Designing a minibinder against ribosome-recycling factor

The target is ribosome-recycling factor from Candidatus Saccharibacteria, possibly a single domain of it.

Target sequence: MLLVTPFDPSNITAISSAIRDNQSLGFNPSDDGRVVRVPVPALTEERRHQLVKQVSEKVEEARIAMRNIRQDALKDAKRMKDNKELSEDDLKRVEKEIDGLMSKMQTQIDRGV

Starting binder sequence: MALVHRQVAEFLIRAAERPADSPVGRLIRRRFIRAGTEYVARSPLDPETRRRMQERLRRAREAAA

Predicted complex (target, then binder):
């Protein structure tokens, strides 16, 4: 029996739903409003490794998407600066805002996993 | 796993839906609209969730035009 105790209790239902939605892993979680109980089937060692691998692959897909967004936005900002549609200070602001948004998204993904 | 894709898509769409009143804000909004549209189209989302997210992105694109 695995007990998953989130730092923020408001995440309990989302965590339980994410585990339940991935039925290919054989988990049937339940929750009581404080703790998500995850019954672990027999022969769980390979299933645990499979879960980790699948989660890692999905997280990497999200990281690739974030990197592409950053690259495209900075490219557009540089083009607009070269065309004098943005100032150099505006370009620096775009970089700062994009990096902040990417960091916020990464944090939300890490907590959701 | 659908939770991770849904979380990423929701974040992209929320960034695309934010009001923008500066050239910097409008540039950022436009990029998240494009990225959100591509991400939702390629992600393994259930059909109802995909349809709702695509409609939100369509409305954001119209508001940005």
């Amino acid at each position: 029996m695995l007990l998953v105790t989130p730092f923020d209790p408001s995440n309990i239902t989302a965590i339980s739903s994410a585990i339940r939605d991935n039925q290919s892993l054989g988990f049937n979680p339940s929750d009581d409003g404080r703790v998500v109980r995850v019954p672990v089937p027999a022969l769980t060692e390979e299933r645990r490794h499979q879960l980790v691998k699948q989660v890692s692959e999905k997280v990497e897909e999200a990281r690739i998407a974030m990197r592409n967004i950053r690259q495209d936005a900075l490219k557009d900002a540089k083009r607009m600066k070269d065309n004098k549609e943005l100032s150099e200070d505006d370009l620096k602001r775009v970089e700062k805002e994009i990096d902040g948004l990417m960091s916020k998204m990464q944090t939300q993904i890490d907590r959701g996993v | 796993m659908a939770l991770v894709h849904r979380q990423v898509a929701e974040f992209l769409i929320r960034a695309a839906e934010r009001p923008a009143d500066s050239p910097v804000g409008r540039l950022i909004r436009r990029r998240f609209i494009r990225a959100g549209t591509e991400y939702v189209a390629r992600s393994p989302l259930d059909p109802e969730t995909r349809r709702r997210m695509q409609e939100r992105l369509r409305r954001a694109r119209e508001a940005a035009a």

All structures and outcomes here are computed predictions, and none has been tested by experiment.

The first mutant is A2→S/R31→A. The binder's A2 makes no lasting contact, while R31, on its second helix, lies against target D72 and A73 and forms a salt bridge with D76. When the pair is introduced into the starting design, predicted binding holds about steady. A31 keeps only target A73, but the binder's R34 takes over the bridge to D76, which may compensate. The starting design remains the running best.

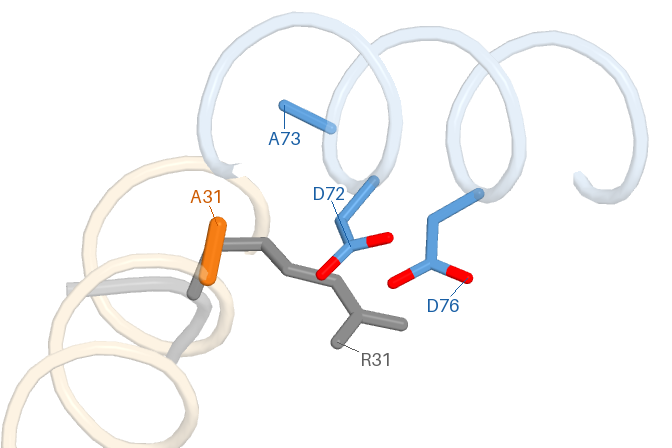
R31→A beside target D72, A73 and D76, with the old side chain in gray, the new one in orange and target residues in blue. The close-ups each come from a single predicted structure, whose polar contacts are dashed; the text counts only contacts that most of the models share.

Next is L3→Y/R18→A. L3, on the binder's first helix, grazes target G112, and R18, in a loop, grazes target L101. The predicted outcome for engagement of the target is a large loss. No reliable binding arrangement emerges, and such faint original contacts do not explain why.

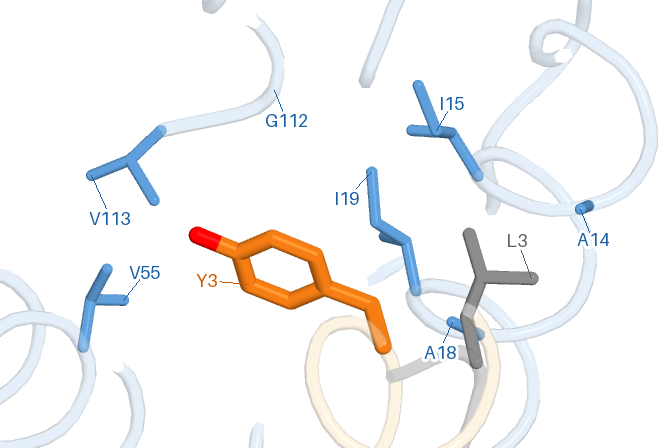
L3→Y near target A14, V55, G112 and V113.

L12→R changes a first-helix leucine that rests on target I69 and M105. Here the replacement sharply lowers predicted binding, and the binder cannot be placed with confidence. The likely reason is that a charged group is costly to bury among hydrophobic side chains.

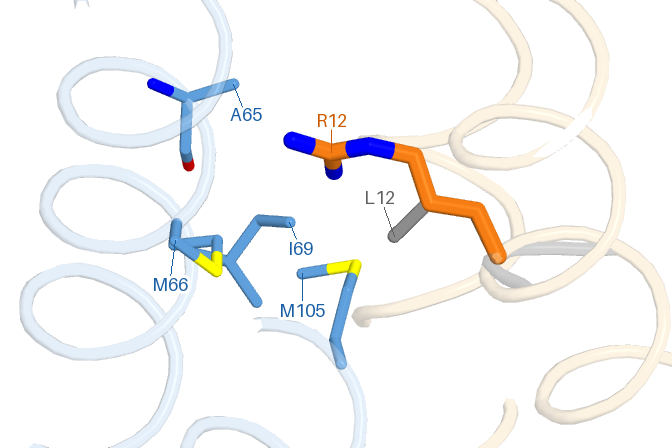
L12→R, laid onto the earlier design's pose, with target A65, M66, I69 and M105.

H5→Y/L12→M revisits that leucine and also changes H5, which lies against target K58 and E61 and hydrogen bonds to E61. Swapping in the pair is expected to leave a stronger binder, and it becomes the running best. Y5 keeps K58 and the hydrogen bond, M12 keeps I69, and the binder's L27 and F32 gain target A73 and I98, respectively. Both replacements preserve useful chemistry and may improve the fit, but their contributions cannot be separated.

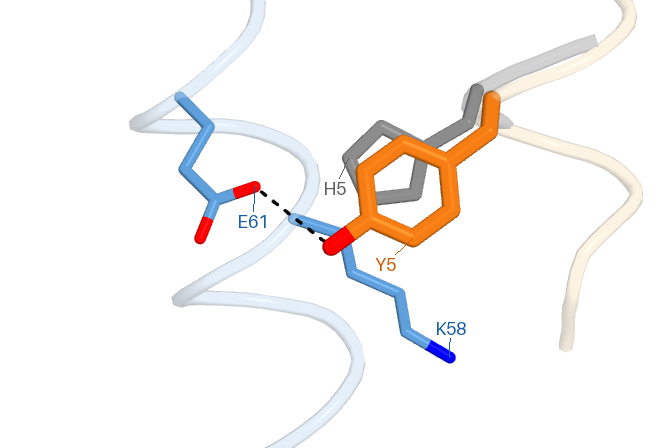
H5→Y with target K58 and E61.

M12→E/A35→E alters residues on opposite binder helices that both touch target I69. When these glutamates are introduced into the running best, predicted binding declines steeply, leaving no dependable model of the complex. Carboxylates probably suit this nonpolar spot poorly, echoing arginine at position 12, though either replacement could be responsible.

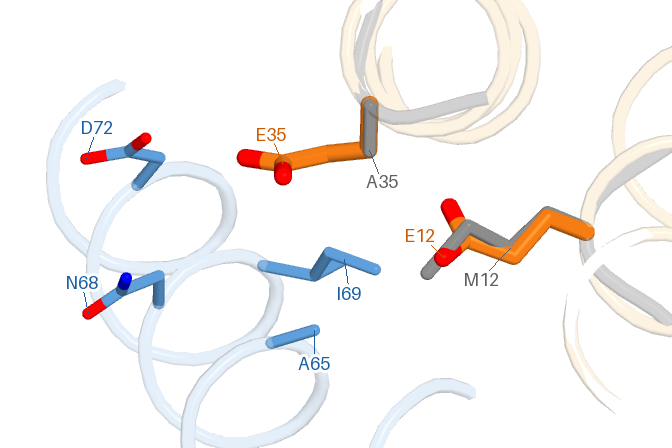
M12→E/A35→E, laid onto the earlier design's pose, with target A65, N68, I69 and D72.

In L3→W/R31→Q, the old leucine skims target G112, and the old arginine contacts target D72 and A73 and pairs with D76. The computed outcome is an improvement, and both replacements join the running best. W3 reaches target T13, A14 and G112, while Q31 keeps D72 and A73 and hydrogen bonds to D76. The broader ring or the neutral hydrogen bond could account for the gain.

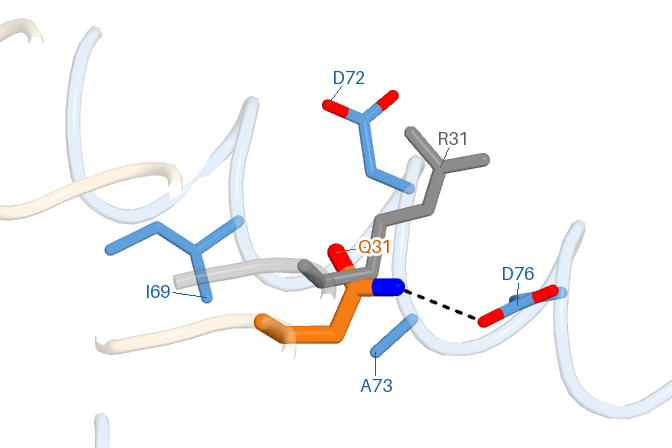
R31→Q with target I69, D72, A73 and D76.

Now consider F11→V/R34→Q. The binder's F11 spreads across target L101, K104, M105 and Q108, and R34 now forms a salt bridge with target D72. Here the pair greatly lowers predicted binding. V11 retains only M105, and Q34 leaves the interface. Small gains elsewhere on the binder apparently cannot offset losing both a broad aromatic surface and a charge pair.

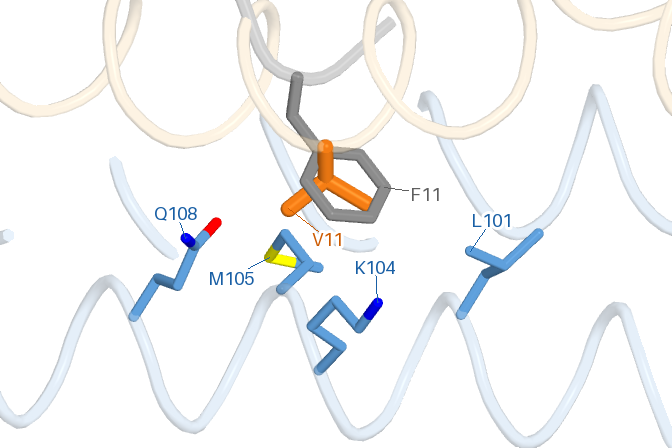
F11→V with target L101, K104, M105 and Q108.

L27→F/A35→I enlarges side chains on the second helix, where L27 nestles against target A73, D76, A77 and M80, and A35 meets target I69. Swapping in the pair is predicted to leave a much weaker binder, with no trustworthy placement on the target. Both sites remain hydrophobic, so crowding at one or both is a plausible cause.

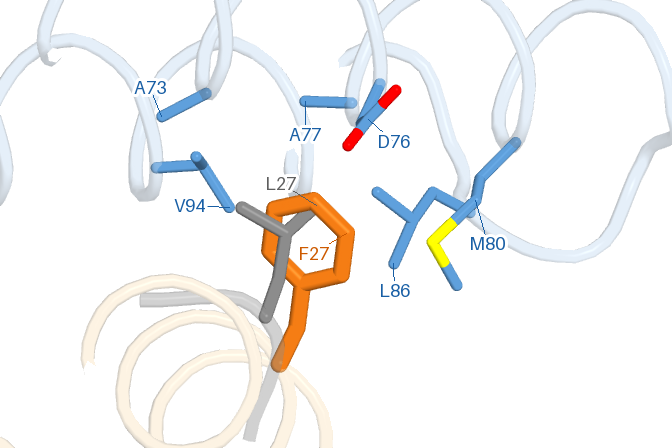
L27→F with target A73, D76, A77, M80, L86 and V94.

A35→G removes the methyl group that meets target I69. When it is introduced into the running best, predicted binding improves, and the glycine is kept. G35 only brushes I69, but the binder's M1, M12 and I28 gain target V55, M66 and I98, respectively, while L27 loses M80 and F32 loses I98. Glycine usually destabilizes a helix, yet here the freed space may let the binder settle more favorably.

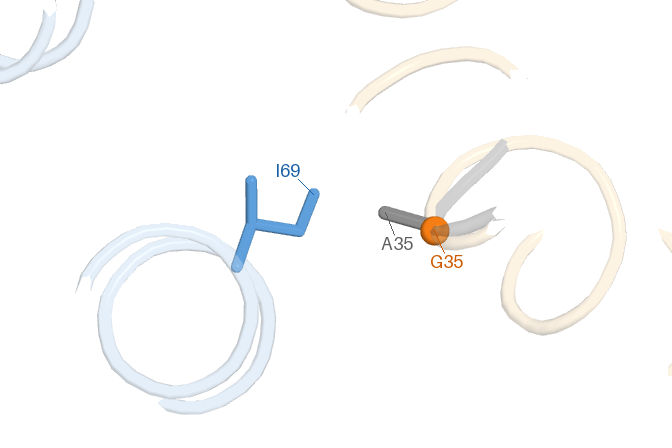
A35→G with target I69.

In Q31→D/R34→H, the old glutamine hydrogen bonds to target D76 and the old arginine pairs with target D72. The modelled outcome for engagement is a large loss, and the binder finds no convincing position. D31 would bring negative charge toward those aspartates, while the shorter, mostly neutral histidine would be a poor salt-bridge partner. Either could matter.

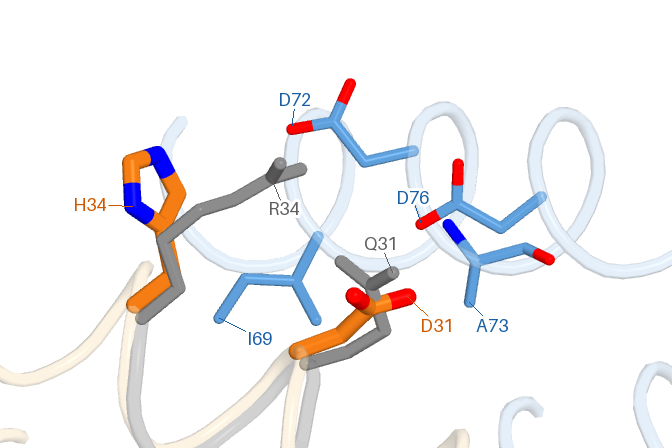
Q31→D/R34→H with target I69, D72, A73 and D76.

V8→A/Q31→L changes the same glutamine along with V8, which sits among target A62, M105 and I109. Here the replacements lower predicted binding substantially. A8 hardly reaches those partners, and L31 touches target A73 and D76 without a hydrogen bond. The binder's L27 shifts, and its R30 loses a salt bridge to D76. An underfilled hydrophobic patch and an aspartate deprived of polar partners are both reasonable suspects.

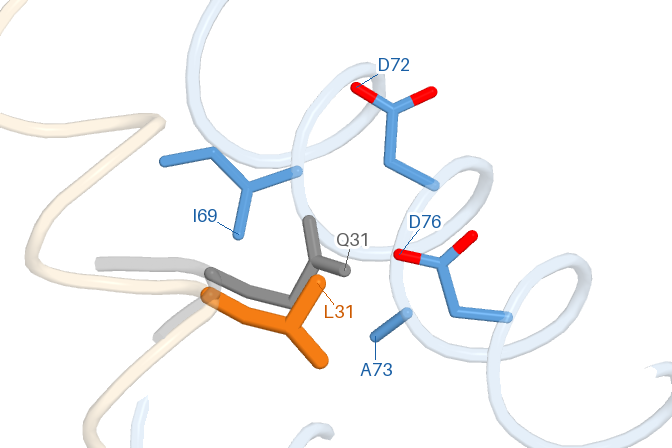
Q31→L with target I69, D72, A73 and D76.

G35→P replaces the glycine that lightly touches target I69. Swapping in proline is expected to leave a far weaker binder. P35 makes firmer contact with I69, but the binder's V8, F11 and M12 lose target I109, Q108 and M66, respectively. Proline adds bulk and breaks helical hydrogen bonding, so it probably favors a seating in which the second helix gains contacts at the expense of the first.

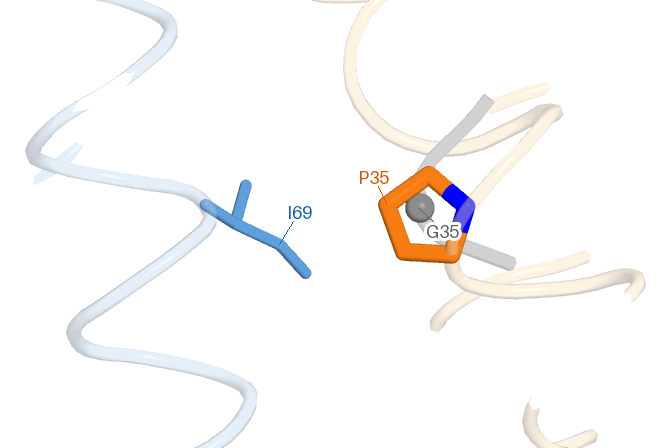
G35→P with target I69.

In L27→A/F32→R, the binder's leucine contacts target A73, D76 and A77, and its phenylalanine contacts target M66, I69 and L101. When the pair is introduced into the running best, predicted binding declines severely, and no credible complex is found. Alanine would leave a gap and arginine would put charge on a hydrophobic surface, though the blame cannot be divided.

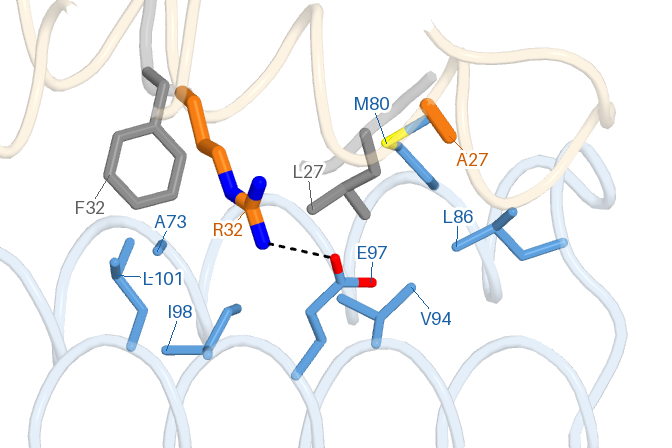
L27→A/F32→R with target A73, M80, V94, I98 and L101.

M1→N/W3→L acts on the binder's N-terminus, where M1 lies along target Q54, V55 and K58, and W3 now rests on target G112. The predicted outcome is a loss. N1 only grazes K58 and L3 only grazes G112, suggesting that this end of the binder covers too little of the target.

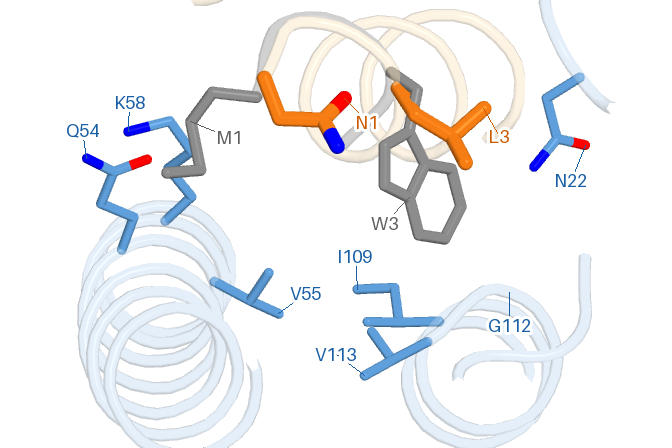
M1→N/W3→L with target Q54, V55, K58 and G112.

W3→Q tests the tryptophan against target G112 alone. Here the replacement keeps predicted binding roughly steady, and the running best is unchanged. Q3 makes only a glancing contact with G112, and the binder's M1 loses target V55. The ring seems dispensable, which points toward M1→N as the cause of the preceding loss, without proving it.

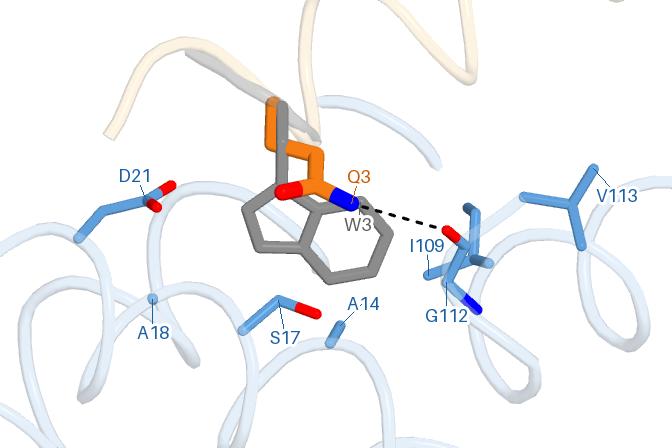
W3→Q with target A14, S17, A18, G112 and V113.

M1→V/R6→Q changes the methionine along target Q54, V55 and K58, plus an arginine that just reaches target D21. Swapping in the pair is predicted to leave a much weaker binder. V1 keeps Q54 and K58, Q6 makes no stable contact, and the binder's distant R30 loses its bridge to target D76. The binder may have shifted, but the local changes hardly explain so large a drop.

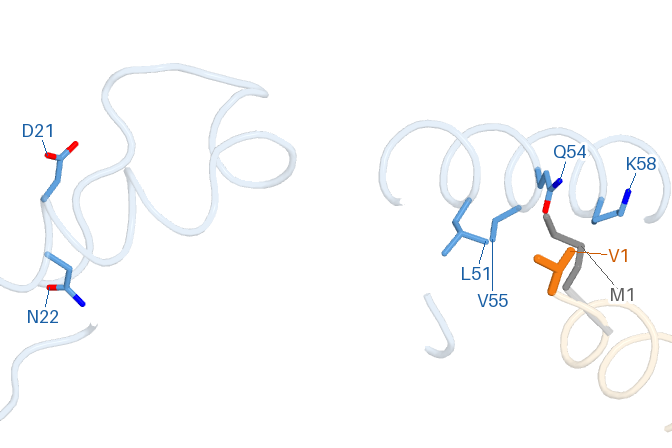
M1→V with target L51, Q54, V55 and K58.

In A2→S/A15→V, neither binder alanine touches the target consistently. When the pair is introduced into the running best, predicted binding improves, and both replacements are carried forward. V15 reaches from the first helix to target L101, probably extending the hydrophobic interface. S2 still makes no contact and was part of an earlier neutral mutant, so valine is the likelier contributor, although it is not tested alone.

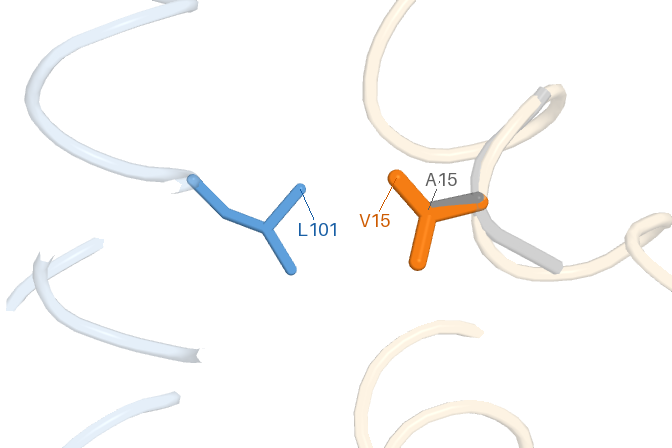
A15→V with target L101.

R30→A/Y39→K changes a binder arginine that pairs with target D76, close to the like-charged R79, and a tyrosine that rests on target A65. The computed outcome for engagement is a large loss. Neither new residue holds a contact, and the binder's M12 loses target M66. The missing salt bridge and ring probably outweigh any relief from repulsion.

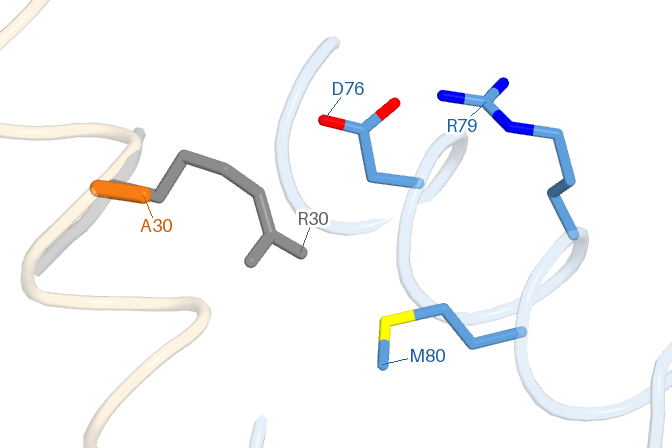
R30→A with target D76, R79 and M80.

In M1→Y/R34→N, the binder's methionine by now only brushes target K58, while its arginine still pairs with target D72. Here the replacements lower predicted binding markedly. Both new side chains lose touch with the target. The broken salt bridge is a likely cause, since every mutant lacking R34 fares badly, but each also carries another replacement.

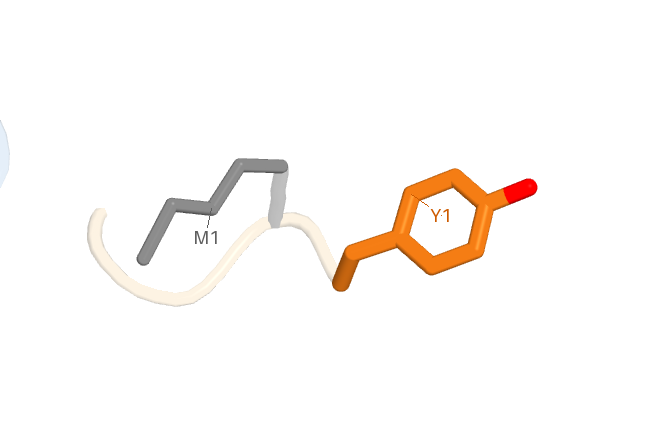
M1→Y, with the old binder laid onto the new pose and no target residue close enough to draw.

The overall best design carries A2→S/L3→W/H5→Y/L12→M/A15→V/R31→Q/A35→G. It is predicted to bind far better than the starting design, with a confidently modelled interface.

Final binder sequence: MSWVYRQVAEFMIRVAERPADSPVGRLIRRQFIRGGTEYVARSPLDPETRRRMQERLRRAREAAA

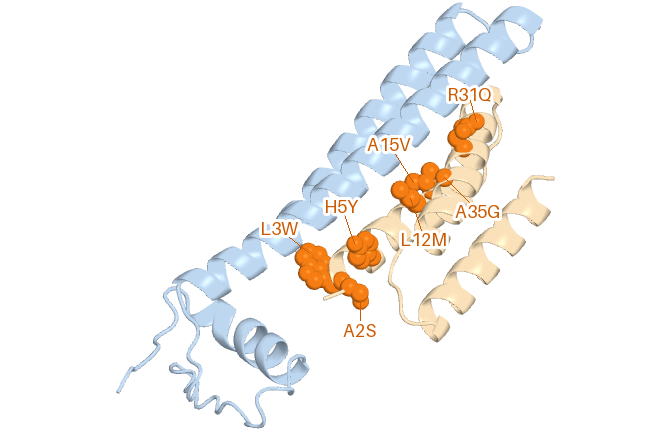
The whole final complex, with the target in pale blue, the binder in pale orange and side chains that differ from the start as orange spheres.

The predictions favor a well-fitted hydrophobic center. Binder V8, F11, M12, V15, I28 and F32 cover the target surface formed by A62, M66, I69, I98, L101, M105 and I109, while L27 fits against target A73, A77 and V94. Position 35 does best as glycine, apparently leaving room for target I69.

Around that center, the predictions favor arginines at binder positions 30 and 34 for target D76 and D72, and hydrogen-bonding side chains such as Q31 for target D76 and Y5 for target E61. They also support keeping Y39 and M1, whereas position 3 accepts glutamine about as well as tryptophan.

The clearest things to avoid are arginine at binder position 12 and proline at 35. Evidence from paired replacements also argues against charge at 32, acidic residues at 12, 31 or 35, smaller side chains at 8, 11 or 27, and extra bulk at 27 or 35.